# Antibody mutations at a helix and strand surface of HigA

The binder, an antibody Fv, covered a surface of the killer suppression protein HigA with two distinct sides. Its light chain (LC) faced a helical patch rich in charged side chains, while its heavy chain (HC) lay mostly across the neighbouring strands and loops.

HigA sequence: MDITFGTNRLEKLANDYRRCQKEMGQNRAMLYNKRLGDLRNAHTLEDVRHLPGHYHELTGDRKGQWACDLDQPYRLIFVPHQMPIPTDEDGKYIWLEITGVEVIEITDYHGK

Starting Fv: VH: QITLKESGPTLVKPTQTLTLTCTFSGFSLSTSGTELSWIRQPPGKALEWLASITSVDHKRYNPSLKSRLTVTKDTSKNQVVLTMTNMDPVDTATYYCARTYKSDDRYWGQGTLVTVSS VL: DIQMTQSPSSLSTSVGDRVTITCRASQDIDDYLAWYQQKPGKAPKLLIYDATSLKSGVASRFSGSGSGTDFTFTISSLQPEDVATYFCQQDYEAPWTFGQGTKLEIK

This is the structural model for those sequences.
Amino acid sequence: MDITFGTNRLEKLANDYRRCQKEMGQNRAMLYNKRLGDLRNAHTLEDVRHLPGHYHELTGDRKGQWACDLDQPYRLIFVPHQMPIPTDEDGKYIWLEITGVEVIEITDYHGK
Amino acid sequence: QITLKESGPTLVKPTQTLTLTCTFSGFSLSTSGTELSWIRQPPGKALEWLASITSVDHKRYNPSLKSRLTVTKDTSKNQVVLTMTNMDPVDTATYYCARTYKSDDRYWGQGTLVTVSS
Amino acid sequence: DIQMTQSPSSLSTSVGDRVTITCRASQDIDDYLAWYQQKPGKAPKLLIYDATSLKSGVASRFSGSGSGTDFTFTISSLQPEDVATYFCQQDYEAPWTFGQGTKLEIK
Repeated sequence: MDITFGTNRLEKLANDYRRCQKEMGQNRAMLYNKRLGDLRNAHTLEDVRHLPGHYHELTGDRKGQWACDLDQPYRLIFVPHQMPIPTDEDGKYIWLEITGVEVIEITDYHGK
Repeated sequence: QITLKESGPTLVKPTQTLTLTCTFSGFSLSTSGTELSWIRQPPGKALEWLASITSVDHKRYNPSLKSRLTVTKDTSKNQVVLTMTNMDPVDTATYYCARTYKSDDRYWGQGTLVTVSS
Repeated sequence: DIQMTQSPSSLSTSVGDRVTITCRASQDIDDYLAWYQQKPGKAPKLLIYDATSLKSGVASRFSGSGSGTDFTFTISSLQPEDVATYFCQQDYEAPWTFGQGTKLEIK
């Protein structure tokens, strides 16, 4: 999928691995880059659901957002490029139509 | 050429709700990585970031003011709207909208002074 | 929240003098710092981004230095048109926070 970044810092961390390691540590930097690679290689957002890293939809205040695991307790949060998100006849999101995502934050599990 | 212009009331009574509109041109808020922010400056005081909204409708709020703020966008009208509830005389400030797209691509509107007084 | 402490709060000096303004962050923010110029009745104008990088079209007498927690903004030779208030801003993490400003005047 196409990947973009919601902040300058998230983009710099994605494009400069040494900076990423310095700012978030070796383990989180490795996982951040691995998750970005897997997202880049996936064809649609539905396809990431079965990847290692516990990719899942968020609910409540974060409805329409997705998360996957970094090092505990951190998660990577991302959203579809398409706004509004396509829905079926029942009003359910159609993740098969999403071919690009924006990475919006790295946060701990407290924001679940 | 990128422009941003703030519009709304210049005088608001205490307890009323402020609604400000930022109308912009020369860019699209649908461009990935674009963020539009609301920032205020009380007379003679520091700038205070209030809220922002991105192309993917991701919203951020200053935690000290979060319960009073709502930011929304209308991409078809090139507008972003800030709503701030329960206004008080201490909220008297110049309110700016600003666009950020990279470290070096930062543009501000001219600002609008909002006075909160009985 | 990241606190930005700026000094001095005001400065009065002569045309041609070197001007130095400092900002201190309450935590390590690497190079995620900007410097703005604000003239009366106008919006802030970006001068320096990423702590040290000069914005395109900004005069070369303006410069920034530092990383981590301690940052310096310098005007090498003050000009009459540089009368303004100067602010630092961190863009490391939200909420985005600003220094209280330095009002620069000419004697």

All structures and binding outcomes here were computed predictions, and none was measured in an experiment. Numbering runs sequentially along each chain, not by an antibody scheme. Binder residues carry HC or LC, and residues without either belong to HigA.

Each design was made from the best one so far, called the template, and compared with it.

## The heavy-chain loops and LC CDR1

Design 1 carried HC S32→T, and the prediction was that it left binding about unchanged. The serine in HC CDR1 had rested against target T4. Threonine, larger by a methyl group, kept that contact and also reached H81, but the extra packing brought no clear benefit. The starting Fv remained the template.

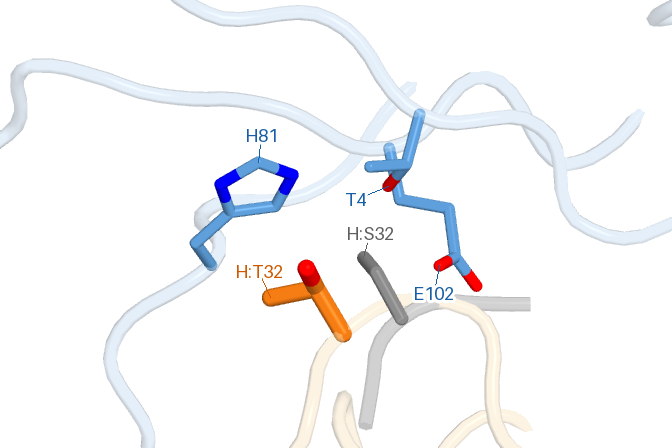
HC S32→T beside target T4, H81 and E102, with the old side chain in gray, the new one in orange and target residues in blue. These views use one predicted model apiece and draw its polar contacts as dashes; the text goes by what most predictions agree on, which may be fewer bonds.

Design 2 concerned HC R60→N + LC Y32→E, and predicted binding worsened greatly. HC R60 had hydrogen-bonded to the backbone of target I104. LC Y32 had lain against R9, K12 and E23, with hydrogen bonds to R19 and E23. The mutant could not be placed reliably on HigA, so its contacts were unknown. Shortening the arginine and replacing a well-packed ring with an acid near E23 could each have done harm. Neither mutation was kept.

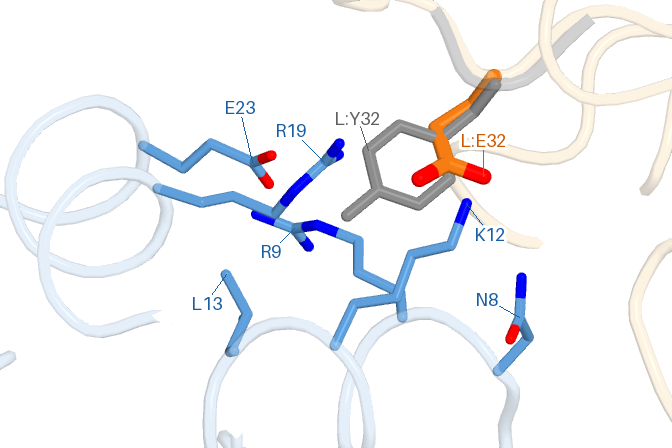
LC Y32→E, laid onto the template's pose, with target N8, R9, K12, L13, R19 and E23.

The note on design 3, HC S32→E + HC G33→W, was that it seemed to hurt modelled binding. The glutamate gave up the serine's contact with target T4. Where glycine had only grazed F5 and E102, tryptophan pressed against H81, M83 and E102, while HC V56 lost its hold on H81 and E102. The large ring may simply have displaced existing packing. New light-chain bonds to K12 and N8 did not compensate, and the pair was dropped.

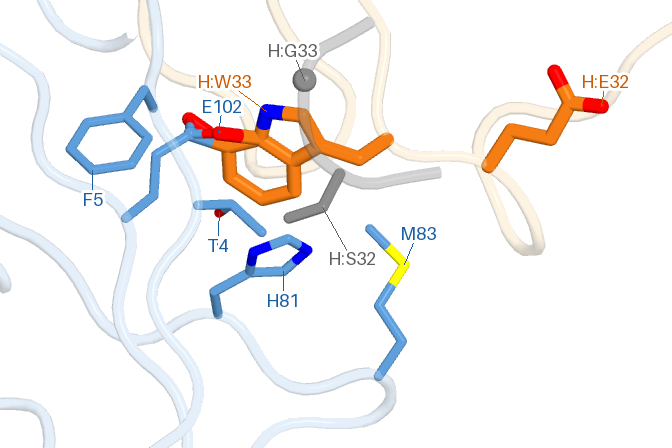
HC S32→E + HC G33→W, with the old binder laid onto the new pose, near target T4, F5, H81, M83 and E102.

Following HC V56→I + LC D31→L in design 4, HigA was expected to be bound far worse than by the template. HC V56, in CDR2, had sat against target V79, H81 and E102, and LC D31 had formed a salt bridge with R19. No dependable pose emerged. Leucine could not have kept that bridge, and isoleucine may have crowded the valine's site, but the two effects were not separated. The template stood.

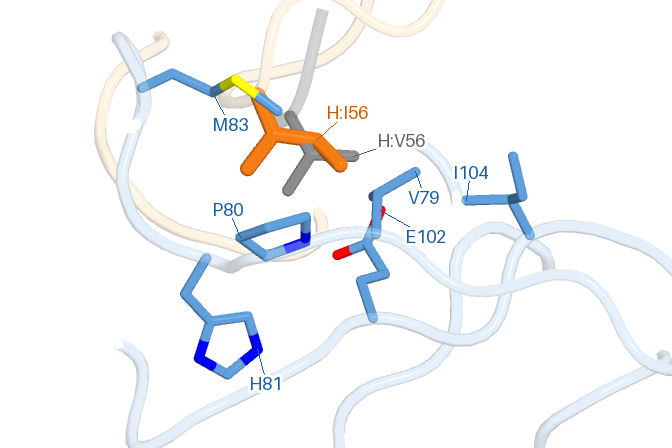
HC V56→I, laid onto the template's pose, among target V79, P80, H81, M83, E102 and I104.

In design 5, LC D31→Y + LC Y92→E produced much looser predicted binding than the template and was discarded. The mutations removed both the acid paired with target R19 and the LC CDR3 ring that had leaned on R9 and hydrogen-bonded to it. A glutamate near an arginine might look attractive, but the complex was too uncertain to show any such pairing.

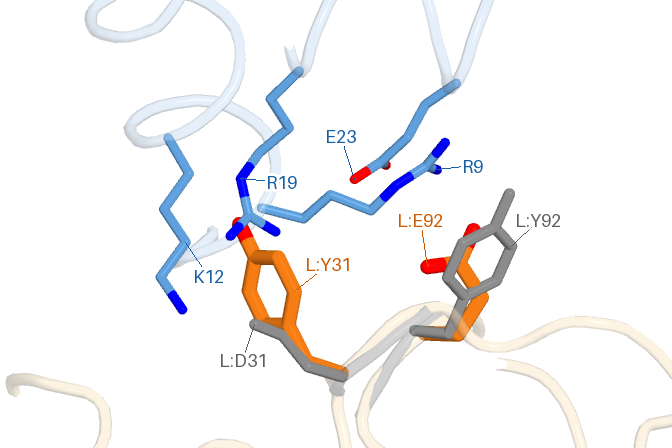
LC D31→Y + LC Y92→E, laid onto the template's pose, with target R9, K12, R19 and E23.

For design 6, HC T54→Y + HC V56→P, the computed expectation was greatly weakened binding. HC T54 had only brushed target E102, whereas HC V56 had supplied the packing around V79 and H81. The new contacts could not be assigned with confidence. Proline restricts the backbone and tyrosine needs much more room than threonine, so either could have distorted HC CDR2. Both were left behind.

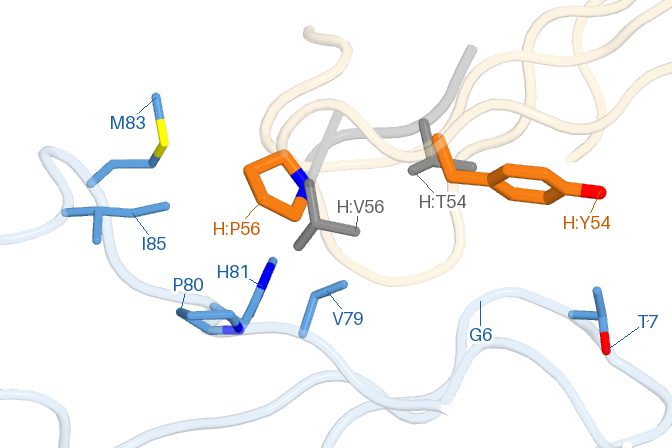
HC T54→Y + HC V56→P with target G6, T7, V79, P80, H81, M83 and I85.

Design 7 concerned HC H58→R + LC Y92→F, and predicted binding held about level. Like the histidine, HC R58 lay against target I104. It also formed a salt bridge with E105 and a hydrogen bond to the I104 backbone, while HC R60 lost its own bond there. LC F92 stayed against R9 but lacked the hydroxyl for a hydrogen bond. Elsewhere, HC Y101 gained bonds to F5 and E11, and HC S32 reached H81. Gains and losses may have cancelled, and the template was unchanged.

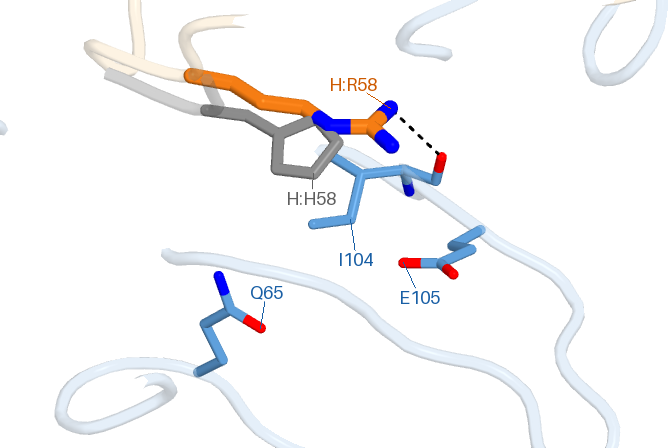
HC H58→R beside target Q65, I104 and E105.

## The charged helical patch and the loop beside it

The note on design 8, HC E35→R + LC D30→S, was that it seemed to help modelled binding. HC E35 had made no lasting contact, whereas the longer arginine donated a hydrogen bond to the backbone of target G6. LC D30 had formed salt bridges with R19 and K22 but sat close to the similarly charged E23. Serine gave up those bridges and hydrogen-bonded to E23, plausibly relieving repulsion. Either mutation could have contributed, and both entered the template.

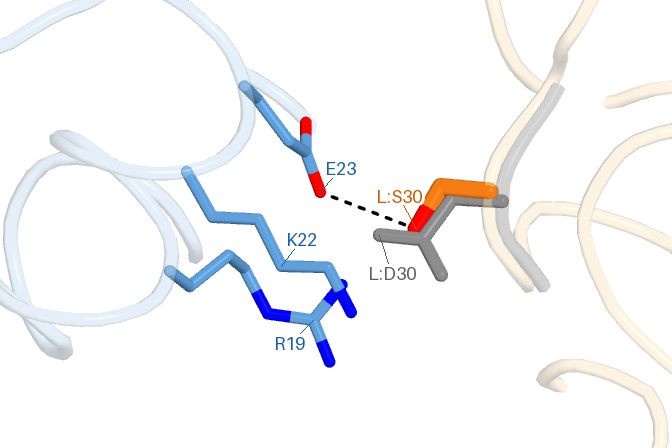
LC D30→S beside target R19, K22 and E23.

Following LC A94→P in design 9, HigA was predicted to be bound better than by the template. The alanine had no consistent contact, and the proline only skimmed target T7, too little to explain the gain. Across the interface, HC T54 gained packing and a hydrogen bond with E102, HC H58 reached V79, and HC S32 eased off T4. Proline may have stiffened LC CDR3 and altered how the Fv sat. It was carried forward.

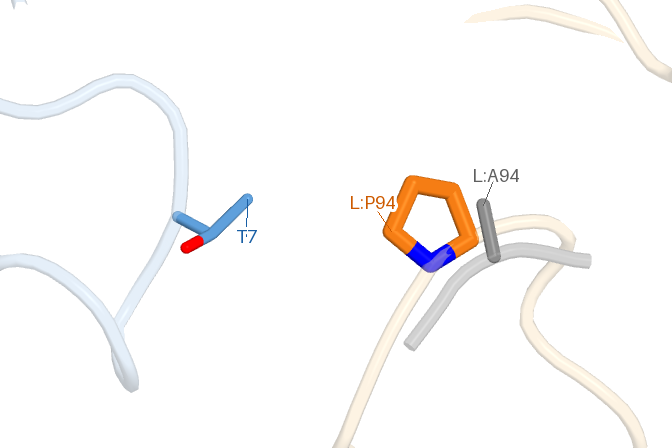
LC A94→P beside target T7.

In design 10, the reversion LC S30→D produced looser computed binding than the template. Aspartate still lay against target E23, but the serine's hydrogen bond gave way to a close approach between negative charges. This suggested that a neutral donor suited the position while it faced E23. The template kept its serine.

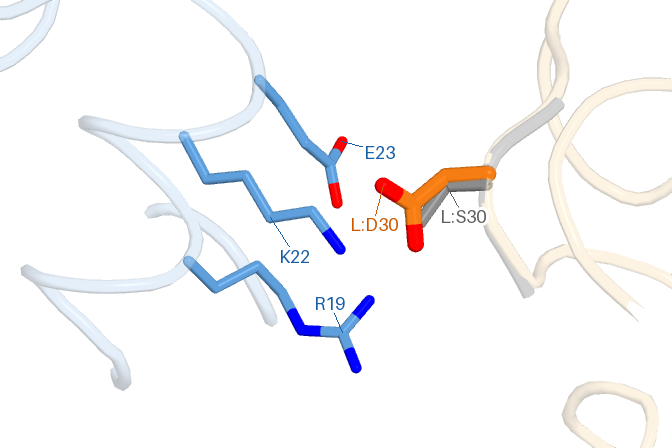
LC S30→D beside target R19, K22 and E23.

For design 11, LC D91→L, the prediction was essentially unchanged binding. The aspartate in LC CDR3 had made only glancing contact with target N8 and R9, and leucine found no stable partner. HC R35 gained a hydrogen bond to N8, while HC H58 slipped off V79. The position appeared to contribute little in this pose, and the mutation was not adopted.

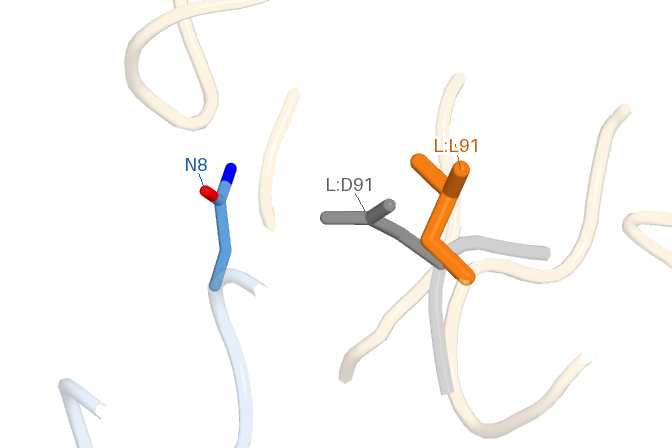
LC D91→L beside target N8.

## HC CDR1 and CDR2 and the light-chain loops

Design 12 concerned HC S32→Y + HC V56→Y, and modelled binding stayed about the same. HC Y32 turned a faint contact with target T4 into firm packing and hydrogen-bonded to E11. HC Y56 kept the valine's contacts with H81 and E102 and extended to T4. However, HC T54 lost its packing on E102, as did HC H58 on V79. This side seemed to accommodate the rings by trading contacts, and the template stayed as it was.

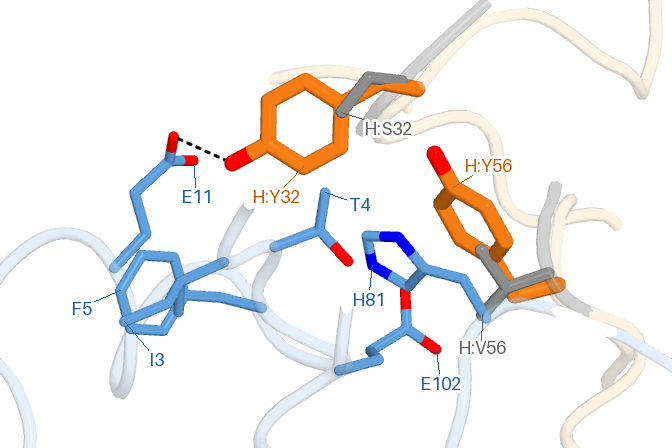
HC S32→Y + HC V56→Y with target I3, T4, F5, E11, H81 and E102.

The note on design 13, LC S30→D + LC D91→L, was that it seemed to help predicted binding. The Fv shifted on HigA. LC residue 30 left target E23, and its aspartate lay against K12, forming salt bridges with K12 and R19. LC L91 hydrogen-bonded to N8 through its backbone, where the aspartate had hardly made contact. LC D28 gained a salt bridge and a backbone hydrogen bond with R19, and LC Y32 met N8, while HC T54 and HC V56 let go of E102.

On this same template, the aspartate alone had been unfavorable and the leucine alone neutral, so the gain needed both. Leucine may have permitted a pose in which the acid faced positive charges. This design became the template.

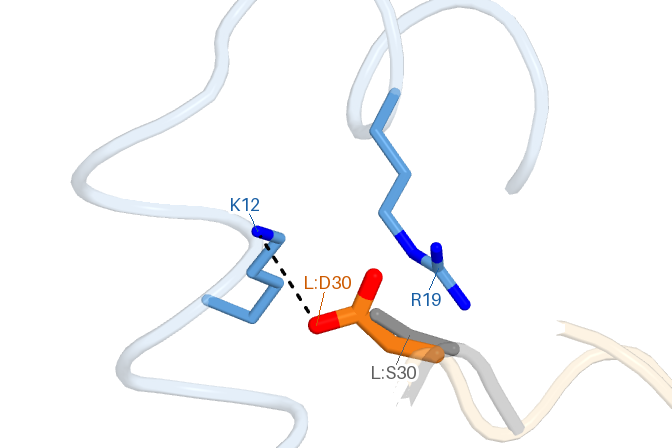
LC S30→D, with the old binder laid onto the new pose, beside target K12 and R19.

Following HC R60→N in design 14, HigA was expected to be bound worse than by the template. Arginine had hydrogen-bonded to the backbone of target I104, whereas asparagine, probably too short to span the gap, made no persistent contact. This single mutation supported a role for the bond to the strand, and the arginine was retained.

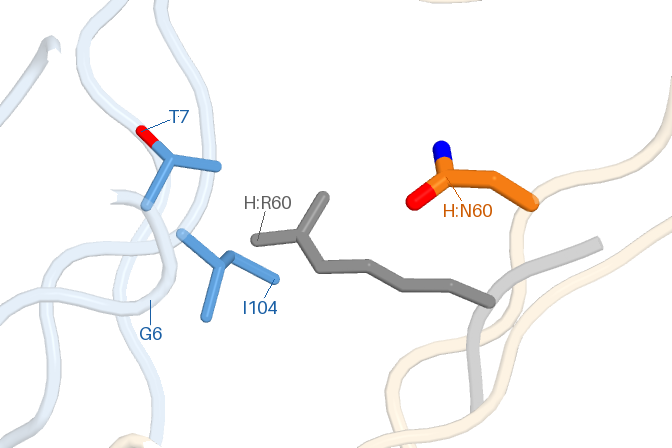
HC R60→N with target G6, T7 and I104.

In design 15, HC T54→S + LC L91→G produced looser predicted binding than the template. Serine hydrogen-bonded to target E102, where threonine had been disengaged, but glycine lost the backbone bond to N8. The pose moved again: LC D28 lost its bonds to R19, and LC D30 its packing on K12. Added contacts from HC R35 to G6 and N8, and from HC V56 to E102, did not make up the difference. Flexible glycine may have loosened LC CDR3, although it was not tested alone. Neither mutation was kept.

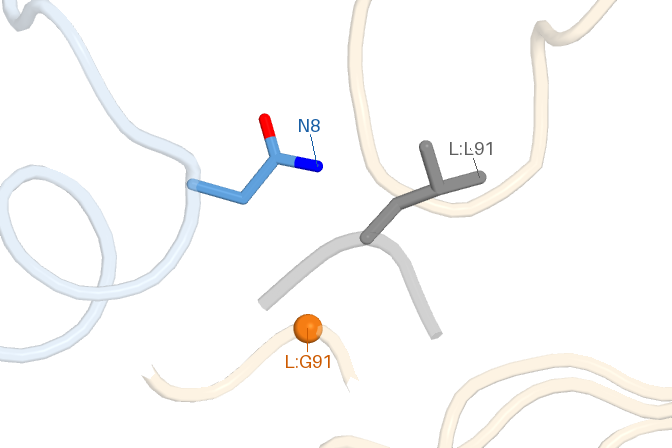
LC L91→G beside target N8.

## The whole interface

The best overall was design 13, which differed from the start by HC E35→R + LC D91→L + LC A94→P, with LC residue 30 back at its original aspartate. It was predicted to bind far better than the starting Fv, and its interface was modelled with confidence.

Final Fv: VH: QITLKESGPTLVKPTQTLTLTCTFSGFSLSTSGTRLSWIRQPPGKALEWLASITSVDHKRYNPSLKSRLTVTKDTSKNQVVLTMTNMDPVDTATYYCARTYKSDDRYWGQGTLVTVSS VL: DIQMTQSPSSLSTSVGDRVTITCRASQDIDDYLAWYQQKPGKAPKLLIYDATSLKSGVASRFSGSGSGTDFTFTISSLQPEDVATYFCQQLYEPPWTFGQGTKLEIK

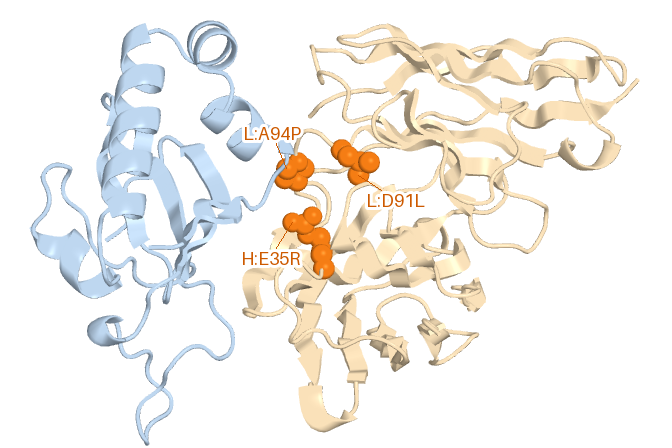
The final complex, with HigA in pale blue, the binder in pale orange and side chains that differ from the start as orange spheres.

On the helical side, the predictions favored acids and aromatic rings. LC D28 and LC D30 paired with target R19, LC D30 also with K12, and LC E93 with R9. LC Y32 lay against N8 and K12, while LC Y92 nestled among N8, R9, K12 and E23 and hydrogen-bonded to R19, E23 and the R9 backbone. Proline was favored at LC 94, against T7, and leucine at LC 91 when accompanied by LC D30.

On the strand side, the predictions favored a long hydrogen-bond donor, HC R60, reaching the I104 backbone, alongside packing by HC H58 on I104 and HC V56 on H81. HC R35 arrived in a favorable pair, but its own contribution was never isolated.

The predictions argued against an acid facing E23 and against shortening HC R60, and extra bulk in HC CDR1 and CDR2 brought no gain. Paired mutations also counselled caution over glutamate in place of LC Y32 or LC Y92, loss of the acid at LC 31, proline at HC 56 and glycine at LC 91, though none could be blamed individually.